User: The target is a bacterial integron gene cassette protein: MTRPISSIEATVLENAVRIGAVGNLSPETVASIRQLSVTATCKCGCATVWFGPKGDAAKGSIAAEACGTWNGVTIDIIVWCTDGQIVGLEVVGAGKVGLPDPTSVRSMEQWFQAP

The starting design is a 68-residue minibinder: SHEKRVAYREKLVMAMNAAENGEYEEAISIAKEQLELVAADLEKDPDNEFFQHYQGKFQMLLAFAQAN

The predicted pose of the binder on its target:
Amino acid sequence: MTRPISSIEATVLENAVRIGAVGNLSPETVASIRQLSVTATCKCGCATVWFGPKGDAAKGSIAAEACGTWNGVTIDIIVWCTDGQIVGLEVVGAGKVGLPDPTSVRSMEQWFQAP
Amino acid sequence: SHEKRVAYREKLVMAMNAAENGEYEEAISIAKEQLELVAADLEKDPDNEFFQHYQGKFQMLLAFAQAN
Repeated sequence: MTRPISSIEATVLENAVRIGAVGNLSPETVASIRQLSVTATCKCGCATVWFGPKGDAAKGSIAAEACGTWNGVTIDIIVWCTDGQIVGLEVVGAGKVGLPDPTSVRSMEQWFQAP
Repeated sequence: SHEKRVAYREKLVMAMNAAENGEYEEAISIAKEQLELVAADLEKDPDNEFFQHYQGKFQMLLAFAQAN
């Protein structure tokens, strides 16, 4: 099961990388986000998606971390990379969570400063 | 995908949401419990970047919640 990354998935991923970068992704890798293919999804039904042939077995290090809002609830957003390639967009919340509003993406530091 | 990694992420989000709802004592309780657990994990695996990462996040959250 392989499909192109959706526009919303790509926007969340782009915003998370821009706002919550933990390491250095090349500009070329960031520019190619919209060309990623989803190769695996989470069995729980949350919005977590993986790119590349190994699914979640390919996670290496965290390239970006942010948080966002889904249905009024704050959720964690993690961008995984291996060998300079983005391999995952993971969302974590209390229970099954969907893809956050792309405009709600913030860093953890910004979250602490929000009213 | 380790059970501990999932548990730390879920607890972080639980504590963040408690703080957003003004439930600062609950957020403090969660953060303190998770800091004890992650300290034990780091004792066994001191260079683990995932455990170091979540230790930092819970420390920041605890400080935030205690200031309120």

How does it sit on the target?

Reply: It binds through its first and third helices. On helix 1, Val13 and Met16 make nonpolar contacts, while Glu20 hydrogen-bonds to the target's Thr74 and Trp111. Helix 3 meets the target's acidic Glu65 and Asp76 and its helical patch of Met108, Trp111 and Phe112. All structures and outcomes here are a model's predictions, plausible but never checked by measurement.

User: The first trial is E20F+L61V. Besides its hydrogen bonds, Glu20 rests against the target's Trp111, and Leu61 touches Trp111 and Phe112. What happens?

Reply: Computed binding goes down, so the starting design stays. The model finds no reliable placement for the binder. Phenylalanine cannot make glutamate's hydrogen bonds and valine has less reach than leucine, so either could be responsible.

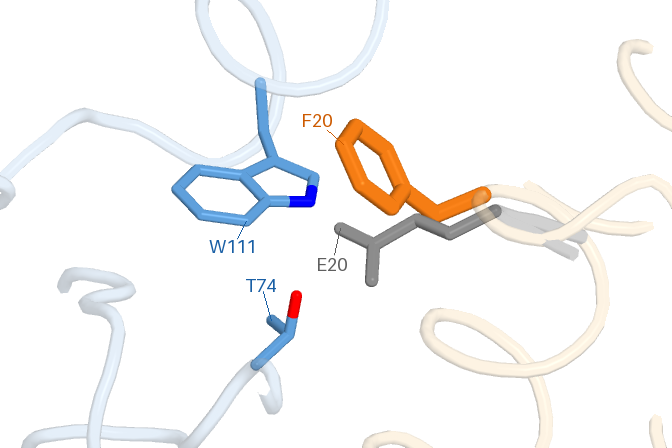
E20F beside the target's Thr74 and Trp111, with the old side chain gray, the new one orange and target residues blue. Throughout, dashed lines are the polar contacts of just the one model drawn; the discussion ignores those that don't recur across predictions.

User: What about Y54E? Tyr54 hydrogen-bonds to the target's Asp76.

Reply: It is predicted to improve binding and becomes the running best. Glu54 makes no lasting target contact, but the binder's Arg9 trades its salt bridge with the target's Glu90 for bridges to Glu65 and Asp76. Removing the bulky ring may allow that rearrangement.

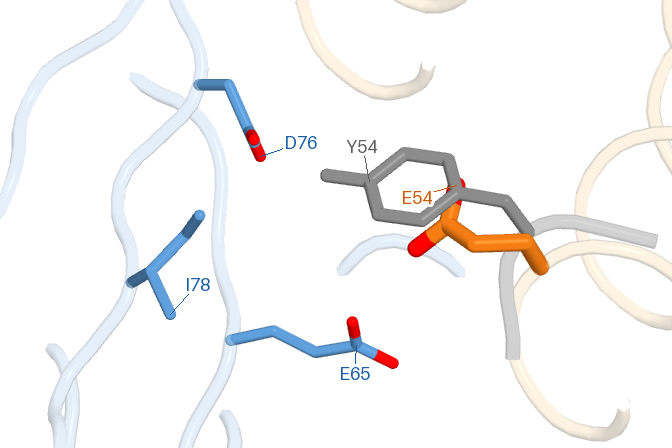
Y54E with the target's Glu65, Asp76 and Ile78.

User: Met16 nestles against the target's Cys67, Met108 and Trp111. How does M16R fare?

Reply: It underperforms badly in silico and is dropped. No dependable bound arrangement emerges, probably because burying a charge among these nonpolar side chains is costly.

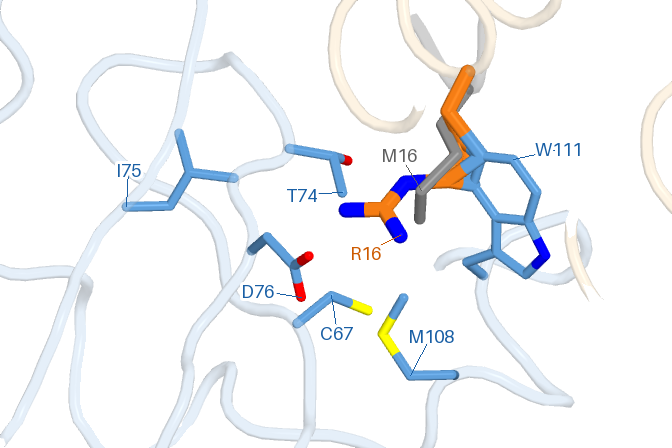
M16R with target residues including Cys67, Met108 and Trp111.

User: And H2R+E10W? His2 grazes the target's Trp50 and Glu90, and Glu10 lies against its Val92.

Reply: Computed binding is essentially unchanged, so the running best stays. Arg2 reaches the target's Asp56, while Trp10 only brushes Val92, Gly93 and Ala94. The added bulk seems to find no pocket to fill.

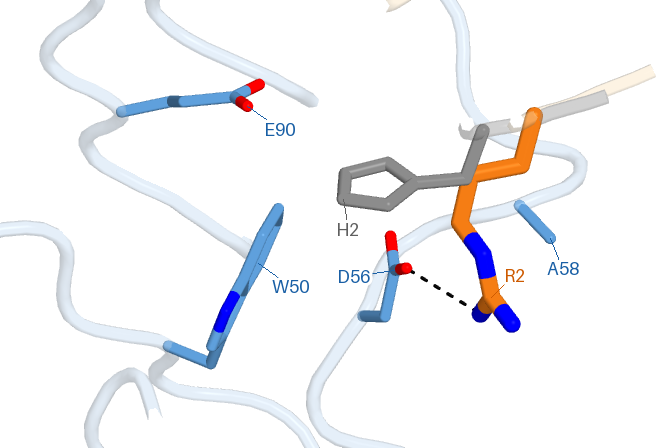
H2R with the target's Trp50, Asp56 and Glu90.

User: Next is R9A+K57L. Arg9 forms salt bridges with the target's Glu65 and Asp76 and touches Ile78 and Val92. Lys57 also pairs with Glu65.

Reply: The calculation strongly favors this pair, making it the running best. Ala9 keeps the Val92 contact, Leu57 settles against the target's Met108 and Phe112, and the binder's Arg5 gains a hydrogen bond to the backbone of the target's Gly60. Nonpolar packing may be worth more here than salt bridges, which require charges to shed water, though neither substitution can be credited alone.

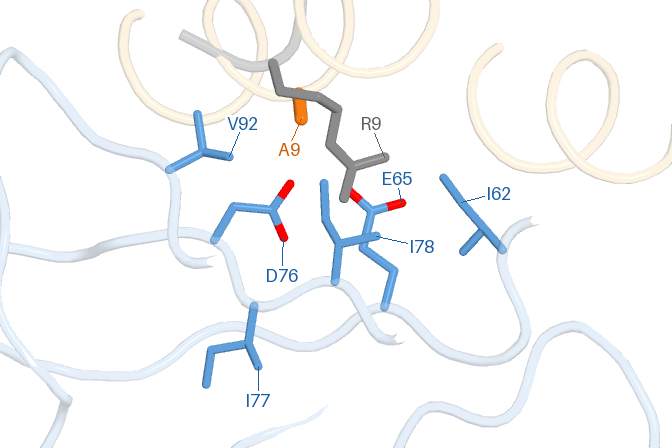
R9A with target residues including Glu65, Asp76, Ile78 and Val92.

User: What does L12G+L61R do? Leu12 touches the target's Met108, and Leu61 its Trp111 and Phe112.

Reply: It performs about the same in silico and is not kept. Gly12 has no persistent contact, and Arg61 retains only Phe112. Both leucines appear dispensable, perhaps because arginine's long stem can partly stand in at position 61.

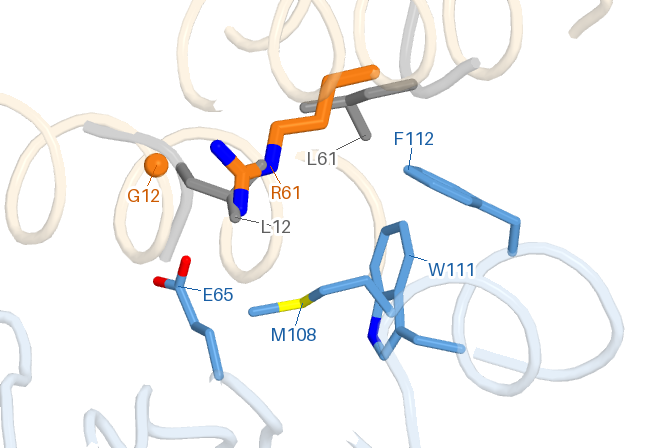
L12G+L61R with the target's Glu65, Met108, Trp111 and Phe112.

User: Met60 leans on the target's Phe112. What comes of M60Q?

Reply: This design is predicted to bind better and takes over as the running best. Gln60 keeps that contact, and the binder's Phe64 regains its own with Phe112. A polar tip may suit a partly exposed position.

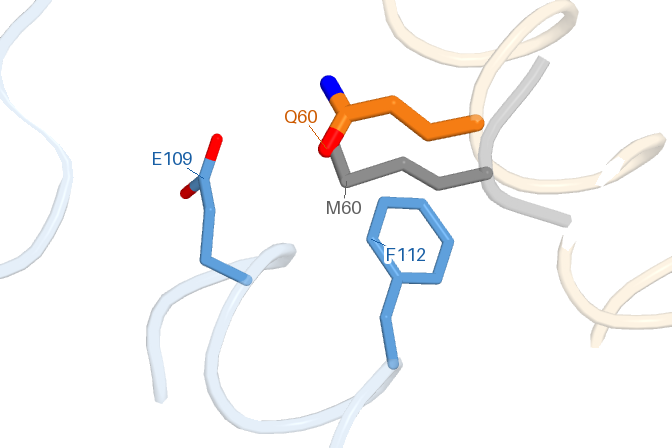
M60Q with the target's Glu109 and Phe112.

User: Leu57 now contacts the target's Glu65 and Met108. How about L57I?

Reply: Computed binding goes down, so leucine stays. Ile57 holds on to Met108 but loses Glu65. Branching nearer the backbone probably fits this space less well and is also less comfortable in a helix.

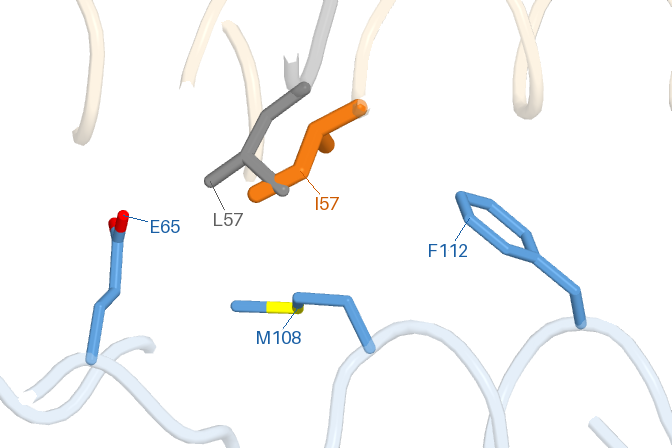
L57I with the target's Glu65, Met108 and Phe112.

User: Then A9D+F50Y? Ala9 touches the target's Val92, and Phe50 lies against its Ile62 and Trp80.

Reply: The pair is predicted to impair binding severely and is discarded. Asp9 still meets Val92 but brings negative charge near the target's Glu65 and Asp76, while Tyr50 loses Trp80. Repulsion and poorer aromatic packing could both contribute.

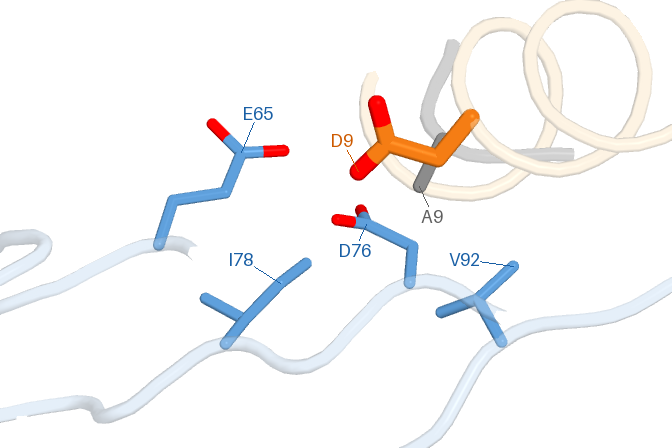
A9D with the target's Glu65, Asp76, Ile78 and Val92.

User: Consider R5W+E54R. Arg5 hydrogen-bonds to the backbone of the target's Gly60 and rests on Trp80. Glu54 now sits near the target's like-charged Glu65 and Asp76.

Reply: The calculation disfavors it, leaving the running best in place. Arg54 forms a salt bridge with Glu65, and Trp5 touches Ile62 and Trp80 but lacks the backbone bond. The binder's Phe50 also loses Trp80. These losses may outweigh the new charge pairing, though the two substitutions' effects cannot be separated.

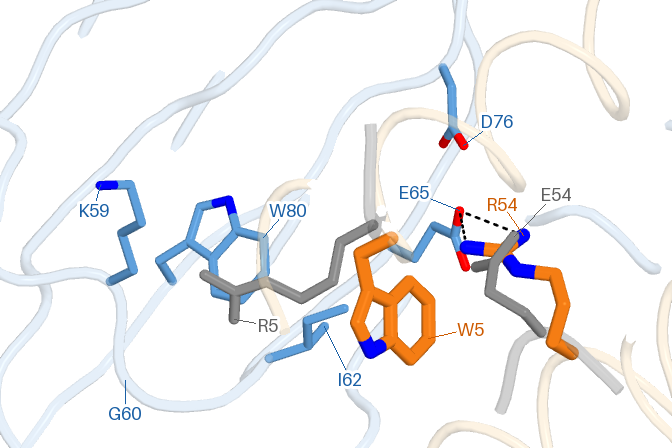
R5W+E54R with target residues including Gly60, Glu65, Asp76 and Trp80.

User: His53 touches the target's Val22 and Ile62 and hydrogen-bonds to its Glu65. What follows from H53Y?

Reply: Tyrosine underperforms in silico, so histidine remains. Tyr53 still touches Val22 and Glu65, but the hydrogen bond and the Ile62 contact are gone. The larger ring probably fits less snugly.

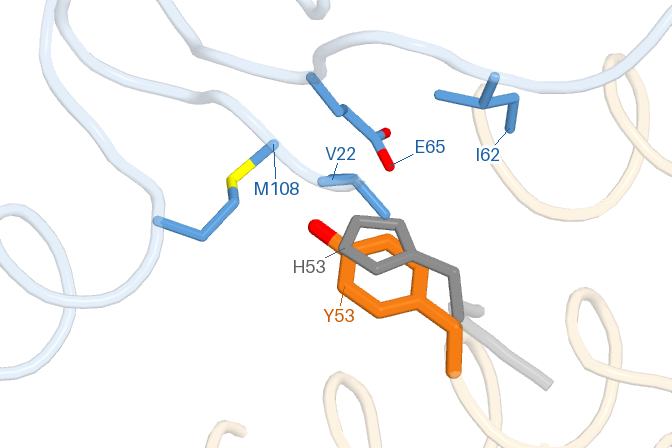
H53Y with the target's Val22, Ile62, Glu65 and Met108.

User: What of E20D? Glu20 still hydrogen-bonds to the target's Thr74 and Trp111 and lies against the tryptophan ring.

Reply: Computed binding drops sharply, and Glu20 is retained. Asp20 bonds to Thr74 but loses Trp111 entirely. With the same charge and one carbon fewer, it seems too short to span both partners.

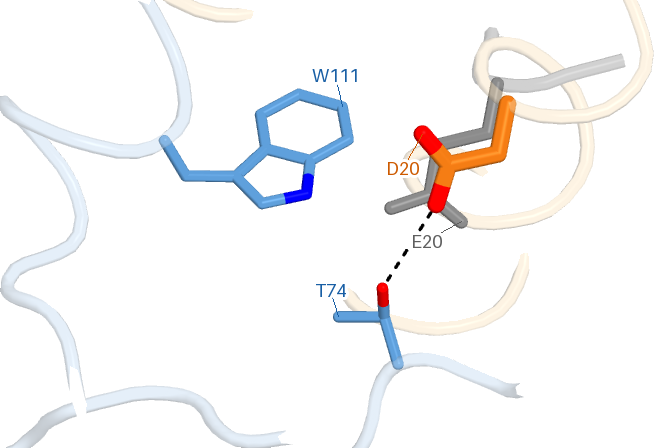
E20D with the target's Thr74 and Trp111.

User: How does A40G+Q66E do? Neither Ala40, in helix 2, nor Gln66, in helix 3, has a stable target contact.

Reply: It outperforms the running best in silico and replaces it. The new residues also stay clear of the target. The binder's Leu57 picks up the target's Phe112, while its His53 loses the hydrogen bond to Glu65. These shifts do not clearly explain the gain.

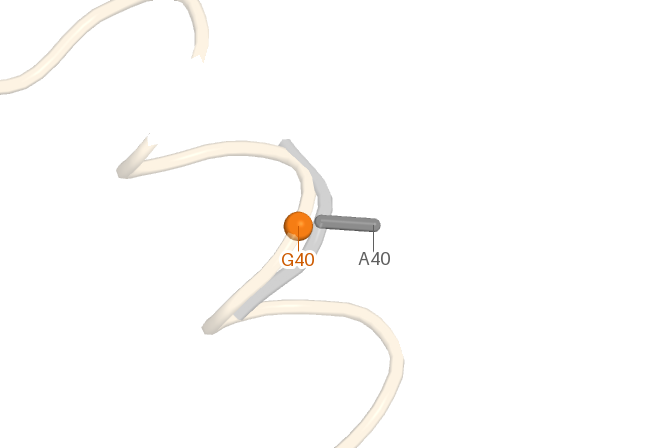
A40G, with no target residue close enough to be drawn.

User: Phe50 sits against the target's Ile62 and Trp80. What does F50L bring?

Reply: The design is predicted to bind much worse, so Phe50 stays. Leu50 keeps Ile62 but loses Trp80, and the binder's Arg5 swaps its Gly60 bond for salt bridges with the target's Glu65 and Asp76. Since Tyr50 also loses Trp80, the site seems to prefer an aromatic ring without a hydroxyl.

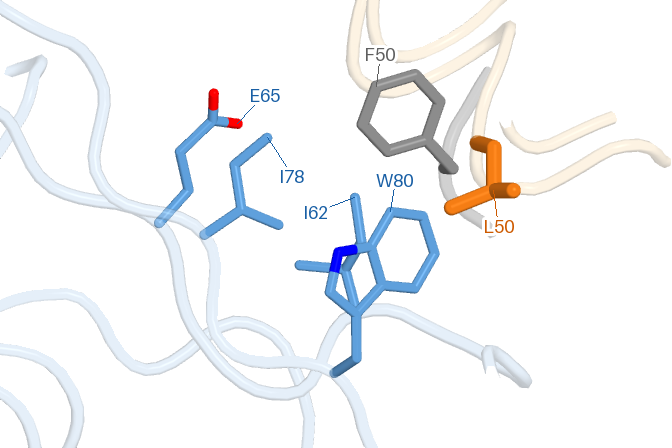
F50L with the target's Ile62, Glu65, Ile78 and Trp80.

User: Glu10 rests on the target's Val92. And E10N?

Reply: It is disfavored by the calculation and set aside. Asn10 gives up Val92 and hydrogen-bonds to the backbone of the target's Gly93. The new bond may not repay the lost packing and asparagine's weaker preference for helices.

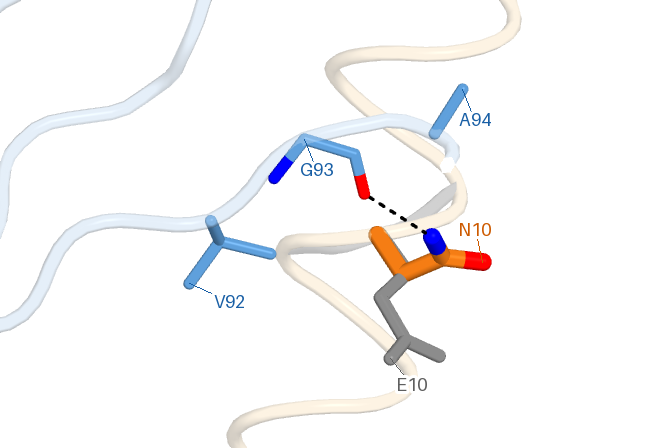
E10N with the target's Val92, Gly93 and Ala94.

User: Val13 fits against the target's Ile75, Asp76 and Gly93. What happens with V13L?

Reply: Computed binding falls steeply, and valine stays. Leu13 touches Thr74, Ile75 and Gly93 but not Asp76. The binder's Ala9, Phe50 and His53 also lose contacts, suggesting that the larger side chain wedges the surfaces apart.

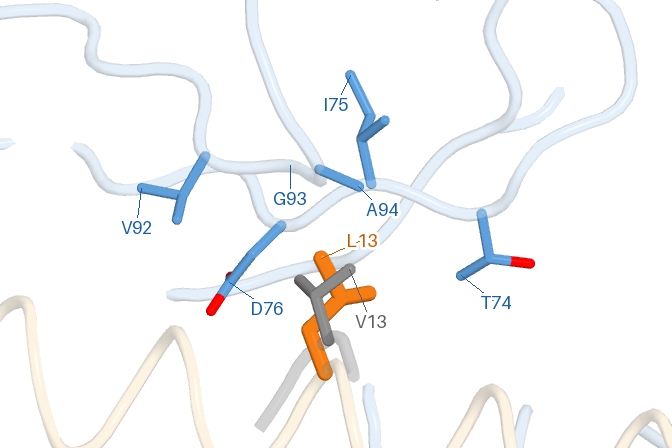
V13L with target residues including Thr74, Ile75, Asp76 and Gly93.

User: Which design comes out best overall?

Reply: The one carrying R9A+A40G+Y54E+K57L+M60Q+Q66E. It is predicted to bind far better than the start, with a confidently modelled interface.

Its sequence is: SHEKRVAYAEKLVMAMNAAENGEYEEAISIAKEQLELVAGDLEKDPDNEFFQHEQGLFQQLLAFAEAN

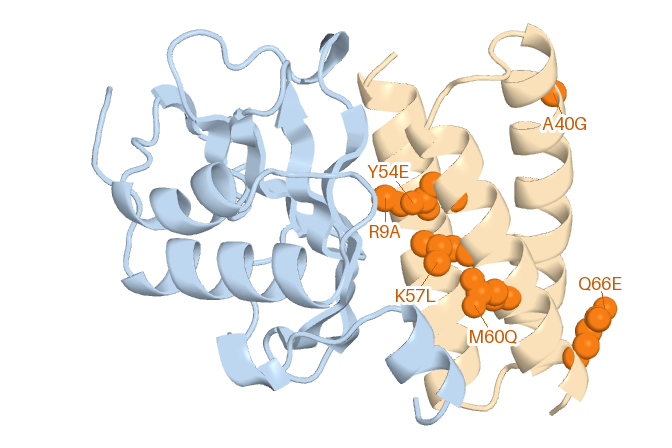
The final complex, with the target pale blue, the binder pale orange and side chains that differ from the start as orange spheres.

User: So what does this target want from a binder?

Reply: The predictions favor closely fitted nonpolar side chains with a few well-placed hydrogen bonds. On helix 1, that means compact Val13 against the target's Ile75 and Asp76, uncharged Met16 among Cys67, Met108 and Trp111, and Glu20, long enough to reach both Thr74 and Trp111. Ala9 and Glu10 lie against the target's Val92, and Arg5 bonds to its Gly60 backbone, though Ala9 and Arg5 are judged only in paired substitutions.

On helix 3, the calculation favors Phe50 against the target's Ile62 and Trp80, the modest ring of His53 beside Val22, and Leu57 on Met108 and Phe112. Polar Gln60 and aromatic Phe64 share Phe112, while binder positions 12 and 61 appear more tolerant.

The predictions argue against a charge at binder position 16, extra bulk at 13 or 53, a shorter acid at 20, a smaller side chain at 50 and probably an acid at 9. Salt bridges to the target's Glu65 and Asp76 are no dependable route to better computed binding: the best design has none and even tolerates its own Glu54 nearby.